How do you get a small protein to hold a surface where greasy side chains lie among charged ones, many of them on loops? Covering the hydrocarbon is favorable, but any polar group stripped of water needs a new partner. That was the problem posed by our target, a GIY-YIG nuclease family protein from Alphaproteobacteria.

The target sequence was: MRRWHKPIPLSKLHAGRVPDTPGVFVLLEDEGNLASVLKISPARSLKRSFERELDPPAGYQPAYPSALMFFETFSEVAEAERLLNEYKRRHGRNPALNSPY

We began with this 80-residue minibinder: QKNLSKEELEELLEKFKKKLKEKFGKKNPELYDAIYEIVESNRDSLENAAYSAAFLIYLGEGGTAEQIKEILEAYEEVAQ

The predicted pose of the binder on its target:
Amino acid sequence: MRRWHKPIPLSKLHAGRVPDTPGVFVLLEDEGNLASVLKISPARSLKRSFERELDPPAGYQPAYPSALMFFETFSEVAEAERLLNEYKRRHGRNPALNSPY
Amino acid sequence: QKNLSKEELEELLEKFKKKLKEKFGKKNPELYDAIYEIVESNRDSLENAAYSAAFLIYLGEGGTAEQIKEILEAYEEVAQ
């Protein structure tokens, strides 16, 4: 069952809302816009990935995420690949923050 | 998060499904059926049902940004 939760602002204040479980997460540019998808990624630990995403990377980024959504799964790699394939089919490209490599 | 009784939650879920049927049931019955199944899989939380329906429809069923907005508006109307 894929249970998506309301977007969680990317801040340390909200880290307690993210479980330490495997899953798929999505980064949004705009918390109020579910279509503002910037990244789709598997995580072996959603909480550790949330905490990692709190620190912006050095250098240039085409866009900056403000919120995270997730669902828990033990099939995180396969589920993330499926969602990326659907995104790519619709948009002709990966989300902006997914690595082209 | 509200502390709802089982009866209150059930009532809100039925209202939510009714609004979704009014919005999508005749215009796009396949989309409505997909939304319905997602809501029935998330009966323990109106909020999770709404966000699961909106996001899965967007990514998995080819839903539009406007349809996402309609789903979340229906949720907000019921949750008020």

Every structure and binding outcome here was computed, with nothing measured. Each design made substitutions in the baseline, the best binder up to that point.

## Design 1: N48M and I68V

We first changed Asn48 in the binder's third helix and Ile68 in its fourth. Neither had assignable contacts, since the starting binder could not be placed reliably. Where N48M and I68V were made, predicted affinity climbed, and both entered the baseline. Met48 lay against target Arg3 and His5, and Val68 against target Leu34. Better nonpolar contact may have helped, though neither substitution was tested alone.

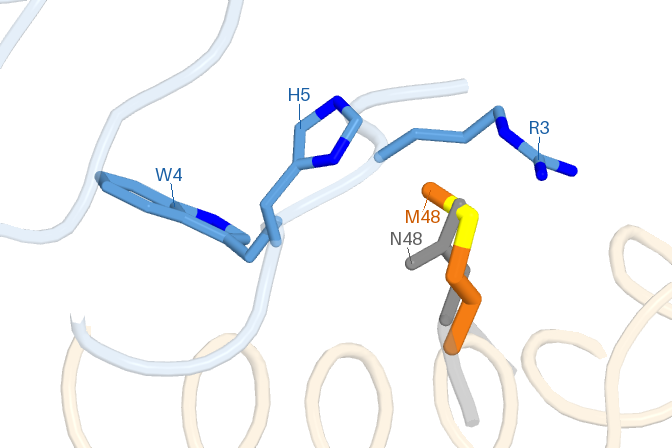
N48M is shown with the old side chain gray, the new one orange, and target Arg3, Trp4 and His5 blue. Only one of the repeated predictions is pictured each time, with dashes for its possible hydrogen bonds; the text follows the consensus of the predictions, so the two can differ.

## Design 2: V68S

Binder Val68 rested on target Leu34. If you made V68S, modelled binding stayed put, so valine remained. Serine only grazed the leucine, while contacts elsewhere came and went, suggesting that this small hydrophobic contact was dispensable.

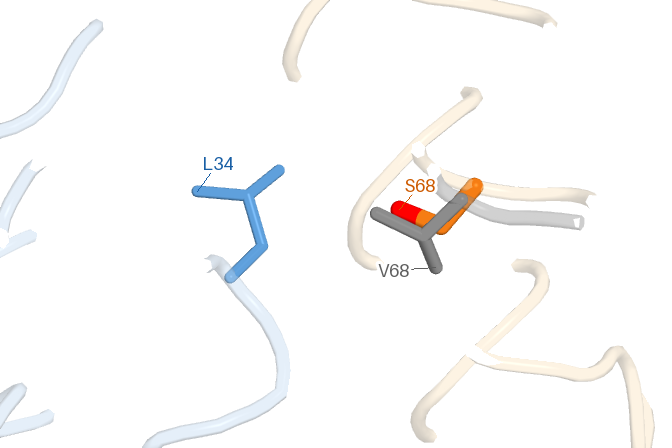
V68S is shown beside target Leu34.

## Design 3: N42E

Asn42, in a binder loop, leaned on target Arg3 and hydrogen-bonded to it. In the presence of N42E, predicted binding appeared diminished, and we kept asparagine. Glutamate formed a salt bridge with that arginine, but binder Ile38 lost contact with target Met1. Perhaps a short, neutral partner fitted better than a longer, charged one.

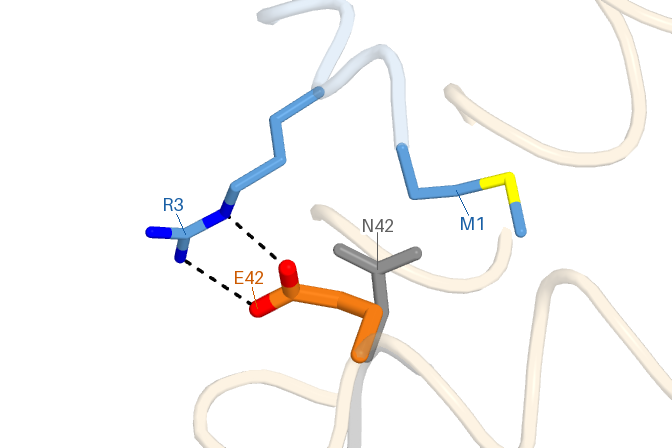
N42E is shown with target Met1 and Arg3.

## Design 4: D44Y

Nearby, binder Asp44 formed a salt bridge with target Arg3. Where D44Y was made, computed affinity fell sharply, and the baseline stood. The binder could no longer be placed with confidence, plausibly because a bulky, neutral ring could not replace the charge pair.

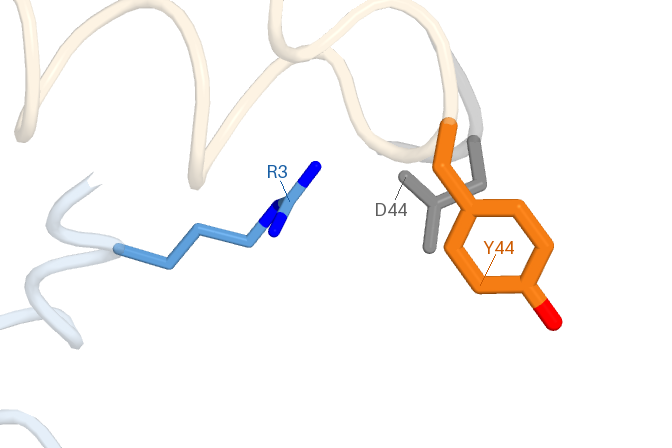
D44Y is shown with target Arg3.

## Design 5: E47P and F55L

In the binder's third helix, Glu47 paired with target Lys6, while Phe55 nestled among target Trp4, Val26, Leu28, Leu34, Val37 and Met69. If you made E47P and F55L, predicted binding went down, so neither was kept. No dependable complex emerged. Proline removed a charge and might have disturbed the helix, while leucine might have underfilled the pocket; we could not separate these effects.

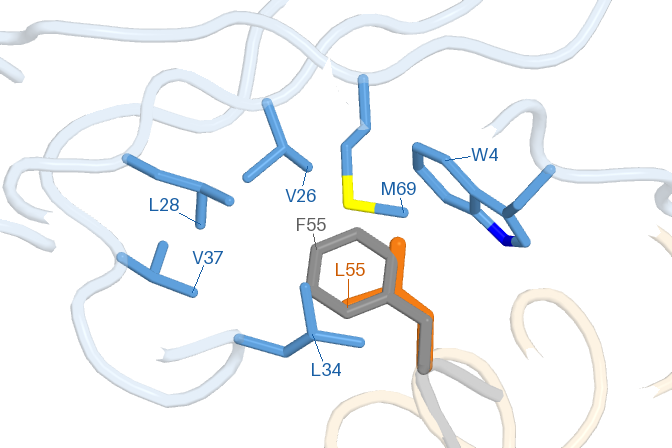
F55L is shown with target Trp4, Val26, Leu28, Leu34, Val37 and Met69.

## Design 6: Y51F

On the same helix, Tyr51 lay across target Lys6, Pro7 and Leu34. In the presence of Y51F, modelled binding appeared weaker, and tyrosine stayed. Phenylalanine kept those neighbors, and binder Tyr58 even gained contact with target Arg90, so the contacts did not explain the loss.

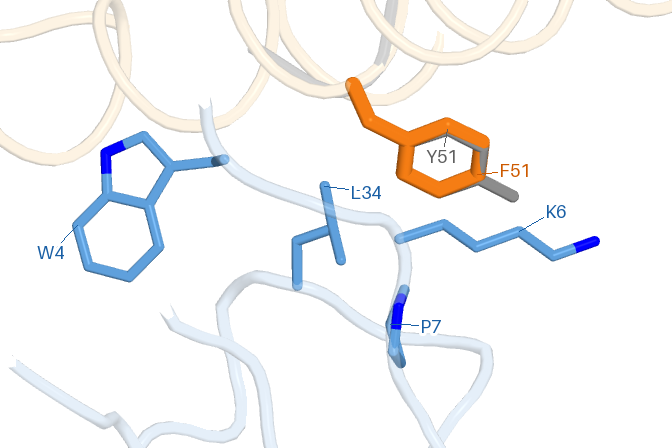
Y51F is shown among target Trp4, Lys6, Pro7 and Leu34.

## Design 7: Y58W

Further along, binder Tyr58 touched target Ala35 and hydrogen-bonded to its backbone, while its own backbone bonded to target Arg90. Where Y58W was made, predicted affinity dropped, so we retained tyrosine. Tryptophan spread over target Ala35, Arg90 and His91 but lost the bond to the alanine, and binder Leu59 left target Trp4. Extra surface apparently could not repay those losses.

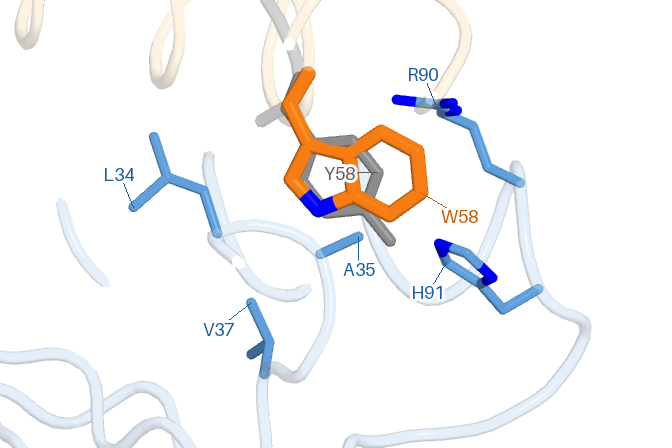
Y58W is shown near target Ala35, Arg90 and His91.

## Design 8: G60F

Gly60, late in the binder's third helix, had no consistent contact with the target. If you made G60F, computed binding went up greatly, giving a new baseline. The ring reached target Met1, Arg82, Leu83 and Glu86, and binder Tyr58 settled against target Arg90, although binder Ile38 and Leu59 lost contacts. Phenylalanine probably covered unused surface, including the hydrocarbon stems of charged residues, and replacing glycine may have steadied the helix.

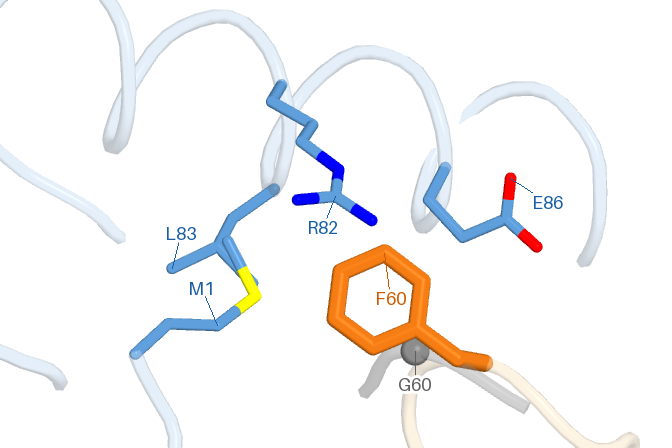
G60F is shown with target Met1, Arg82, Leu83 and Glu86.

## Design 9: F60L and L72F

Binder Phe60 now covered that patch, while Leu72, on the fourth helix, touched target Leu34. In the presence of F60L and L72F, predicted binding appeared greatly diminished, and both were dropped. Leu60 reached only target Leu83 and Glu86, Phe72 still met target Leu34, and binder Tyr58 no longer rested on target Arg90. Reduced coverage at position 60 was a plausible cause, but L72F could also have contributed.

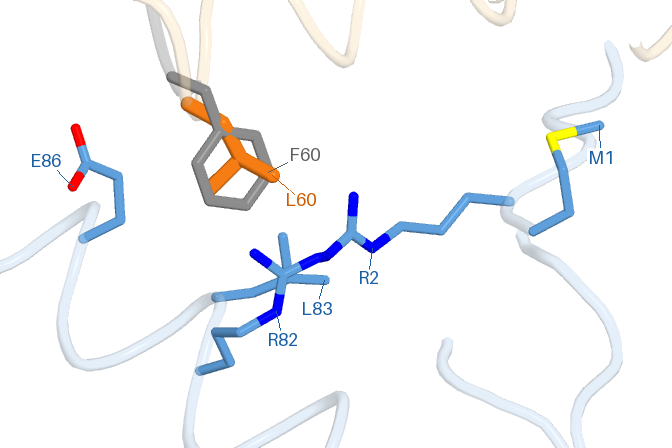
F60L is shown with target Met1, Arg2, Arg82, Leu83 and Glu86.

## Design 10: K6P

The binder's own Lys6, in its first helix, had no lasting target contact. Where K6P was made, modelled affinity was preserved, and the baseline was unchanged. Proline also stayed clear of the target, and was probably tolerated because it sat near the helix's beginning.

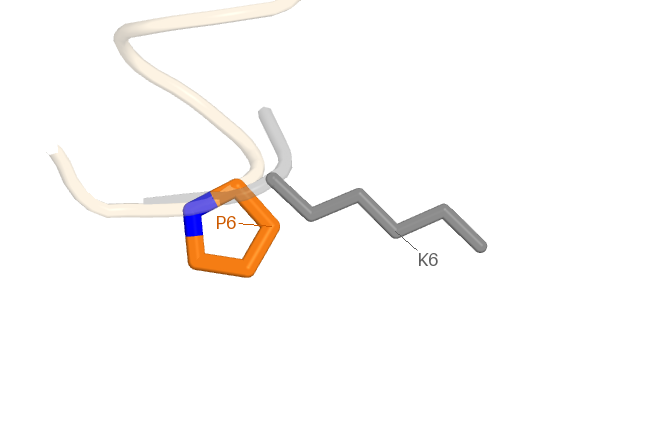
K6P is shown with no target residue close enough to draw.

## Design 11: F55Y

We returned to binder Phe55, surrounded by target Trp4, Val26, Leu34, Val37 and Met69. If you made F55Y, predicted binding went down steeply, so phenylalanine stayed. The binder's placement became uncertain. This greasy pocket likely offered the added hydroxyl neither room nor a partner.

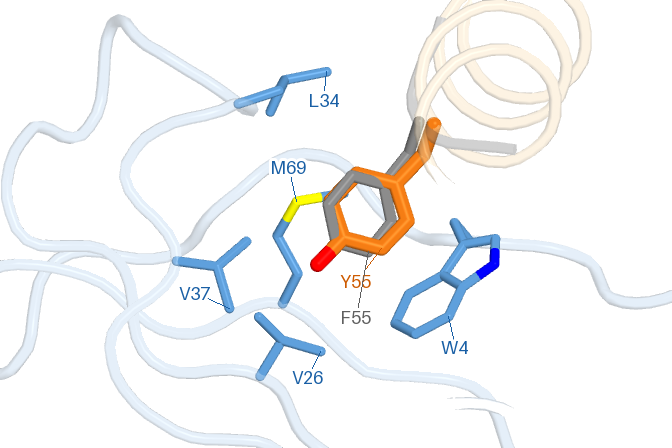
F55Y is shown with target Trp4, Val26, Leu34, Val37 and Met69.

## Design 12: S52I

Ser52, in the binder's third helix, hydrogen-bonded to the backbone of target Arg2 and Trp4. In the presence of S52I, computed binding appeared far weaker, and we kept serine. No reliable arrangement was found. Isoleucine had no hydroxyl for those bonds, and its branched bulk probably crowded the target's backbone.

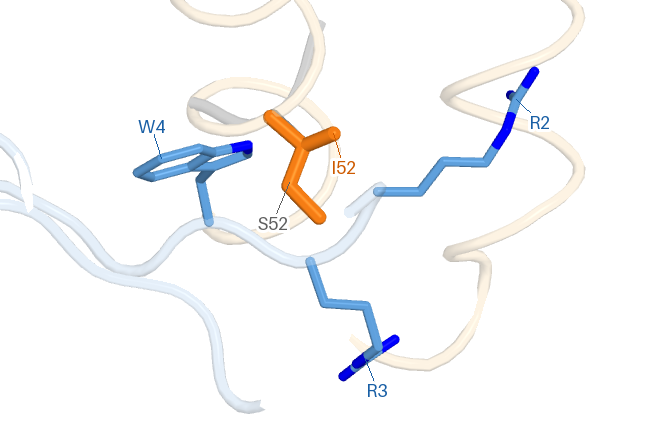
S52I is laid onto the earlier design's pose, beside target Arg2, Arg3 and Trp4.

## Design 13: F55G

What about removing the side chain of binder Phe55 from its hydrophobic pocket? Where F55G was made, predicted affinity plunged, and the baseline held. Glycine merely brushed target Trp4 and Leu34. Binder Leu59 regained contact with that tryptophan, but presumably could not compensate for an empty pocket.

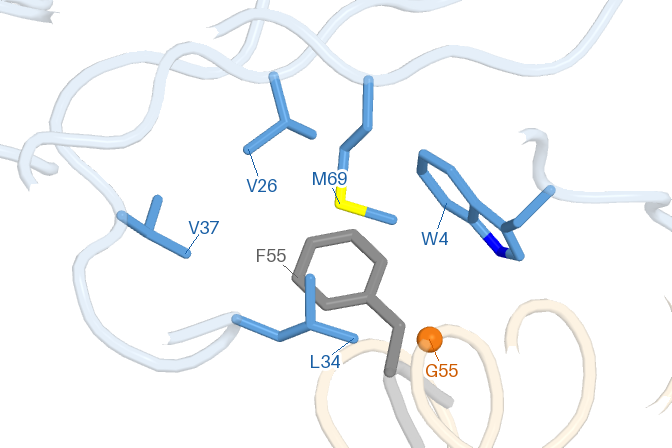
F55G is shown with target Trp4, Val26, Leu34, Val37 and Met69.

## Design 14: F55V

Valine offered that pocket a smaller hydrophobic group than binder Phe55. If you made F55V, modelled binding went far down, and it was discarded. Valine reached only target Trp4 and Met69, and binder Tyr58 lost its bond to target Ala35. Together, the substitutions here suggested a need for both phenylalanine's size and its nonpolar character.

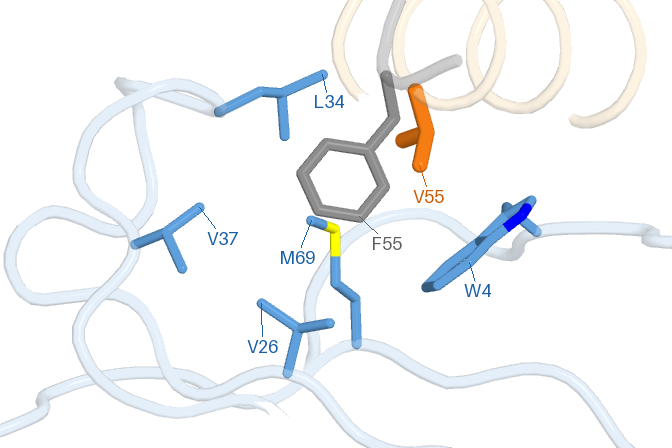
F55V is shown with target Trp4, Val26, Leu34, Val37 and Met69.

## Design 15: L59I

One helical turn along, binder Leu59 only skimmed target Trp4, Leu83 and Glu86. In the presence of L59I, predicted binding appeared enhanced, and we carried it forward. Isoleucine settled against target Leu83. Branching closer to the backbone probably placed the same amount of hydrocarbon more usefully.

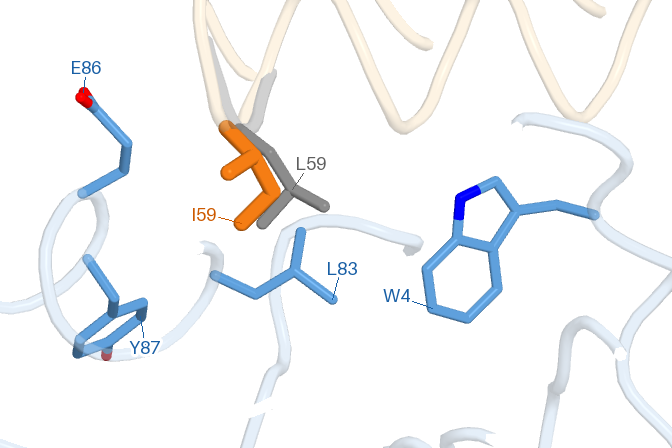
L59I is shown with target Trp4, Leu83, Glu86 and Tyr87.

## Design 16: L56D

Binder Leu56, on the same helix, lay against target Arg2 and Trp4. Where L56D was made, computed affinity climbed, and aspartate joined the baseline. It still touched the arginine, now forming a salt bridge, and hydrogen-bonded to the tryptophan. The carboxylate seemed to satisfy polar groups that leucine could only cover.

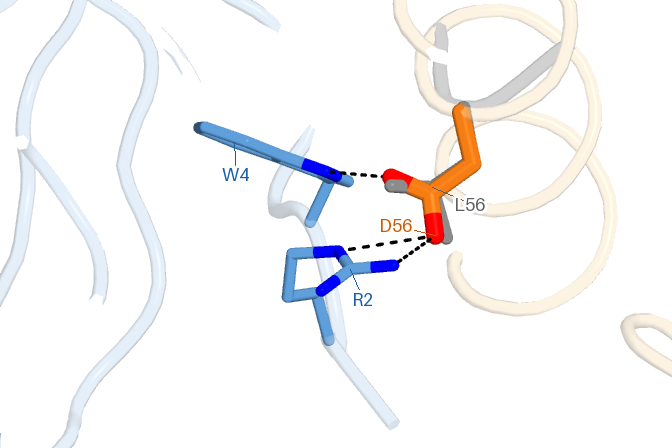
L56D is shown beside target Arg2 and Trp4.

## Design 17: D56E

Next we lengthened binder Asp56, the partner of target Arg2 and Trp4. If you made D56E, predicted binding stayed put, so aspartate remained. Glutamate kept both polar interactions and leaned on the tryptophan, while binder Ser52 lost its bond to target Arg2. The carboxylate apparently mattered more than its reach.

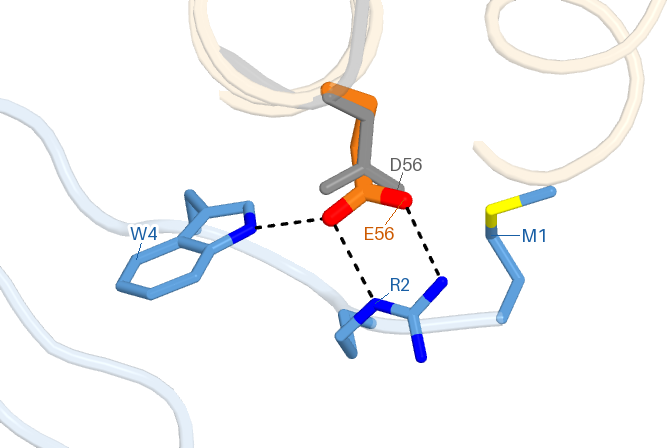
D56E is shown with target Met1, Arg2 and Trp4.

## Design 18: S41I

Ser41, in the binder's second helix, touched target Met1. In the presence of S41I, modelled binding appeared unaffected, and serine stayed. Isoleucine met the same methionine, suggesting that extra hydrocarbon bought little here.

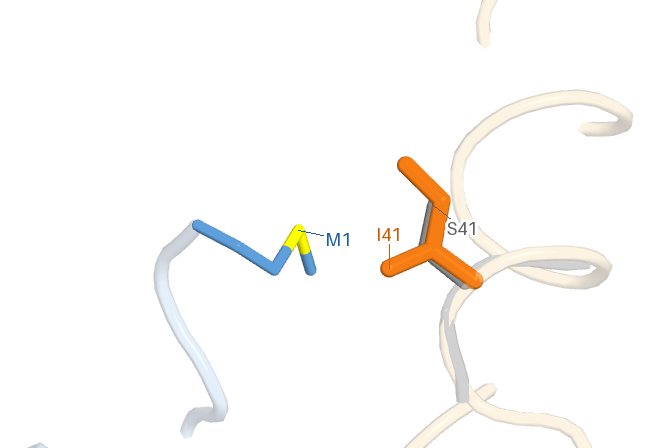
S41I is shown beside target Met1.

## What the predictions favored

The best design combined N48M, L56D, L59I, G60F and I68V, and was predicted to bind far better than the start.

Its sequence was: QKNLSKEELEELLEKFKKKLKEKFGKKNPELYDAIYEIVESNRDSLEMAAYSAAFDIYIFEGGTAEQVKEILEAYEEVAQ

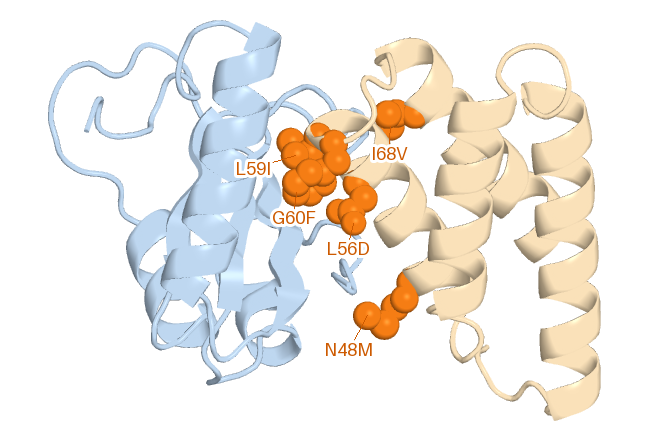
The whole final complex is shown with the target pale blue, the binder pale orange, and side chains differing from the start as orange spheres.

So what did this target want? The predictions favored an interface carried by the binder's third helix, with Phe55 in the hydrophobic pocket and Ile59 and Phe60 around target Leu83. They favored polar partners for the target's N-terminal loop: a small hydroxyl at binder position 52, either acid at 56, and Asn42 and Asp44 facing target Arg3. Tyrosine was preferred at binder positions 51 and 58. Binder Met48 belonged to a beneficial pair, while positions 6, 41 and 68 tolerated the substitutions tried alone.

In the binder, the predictions argued against shrinking Phe55 or giving it a hydroxyl, putting bulk at 52, trading away the acid at 44, or assuming that any new salt bridge or larger ring would help.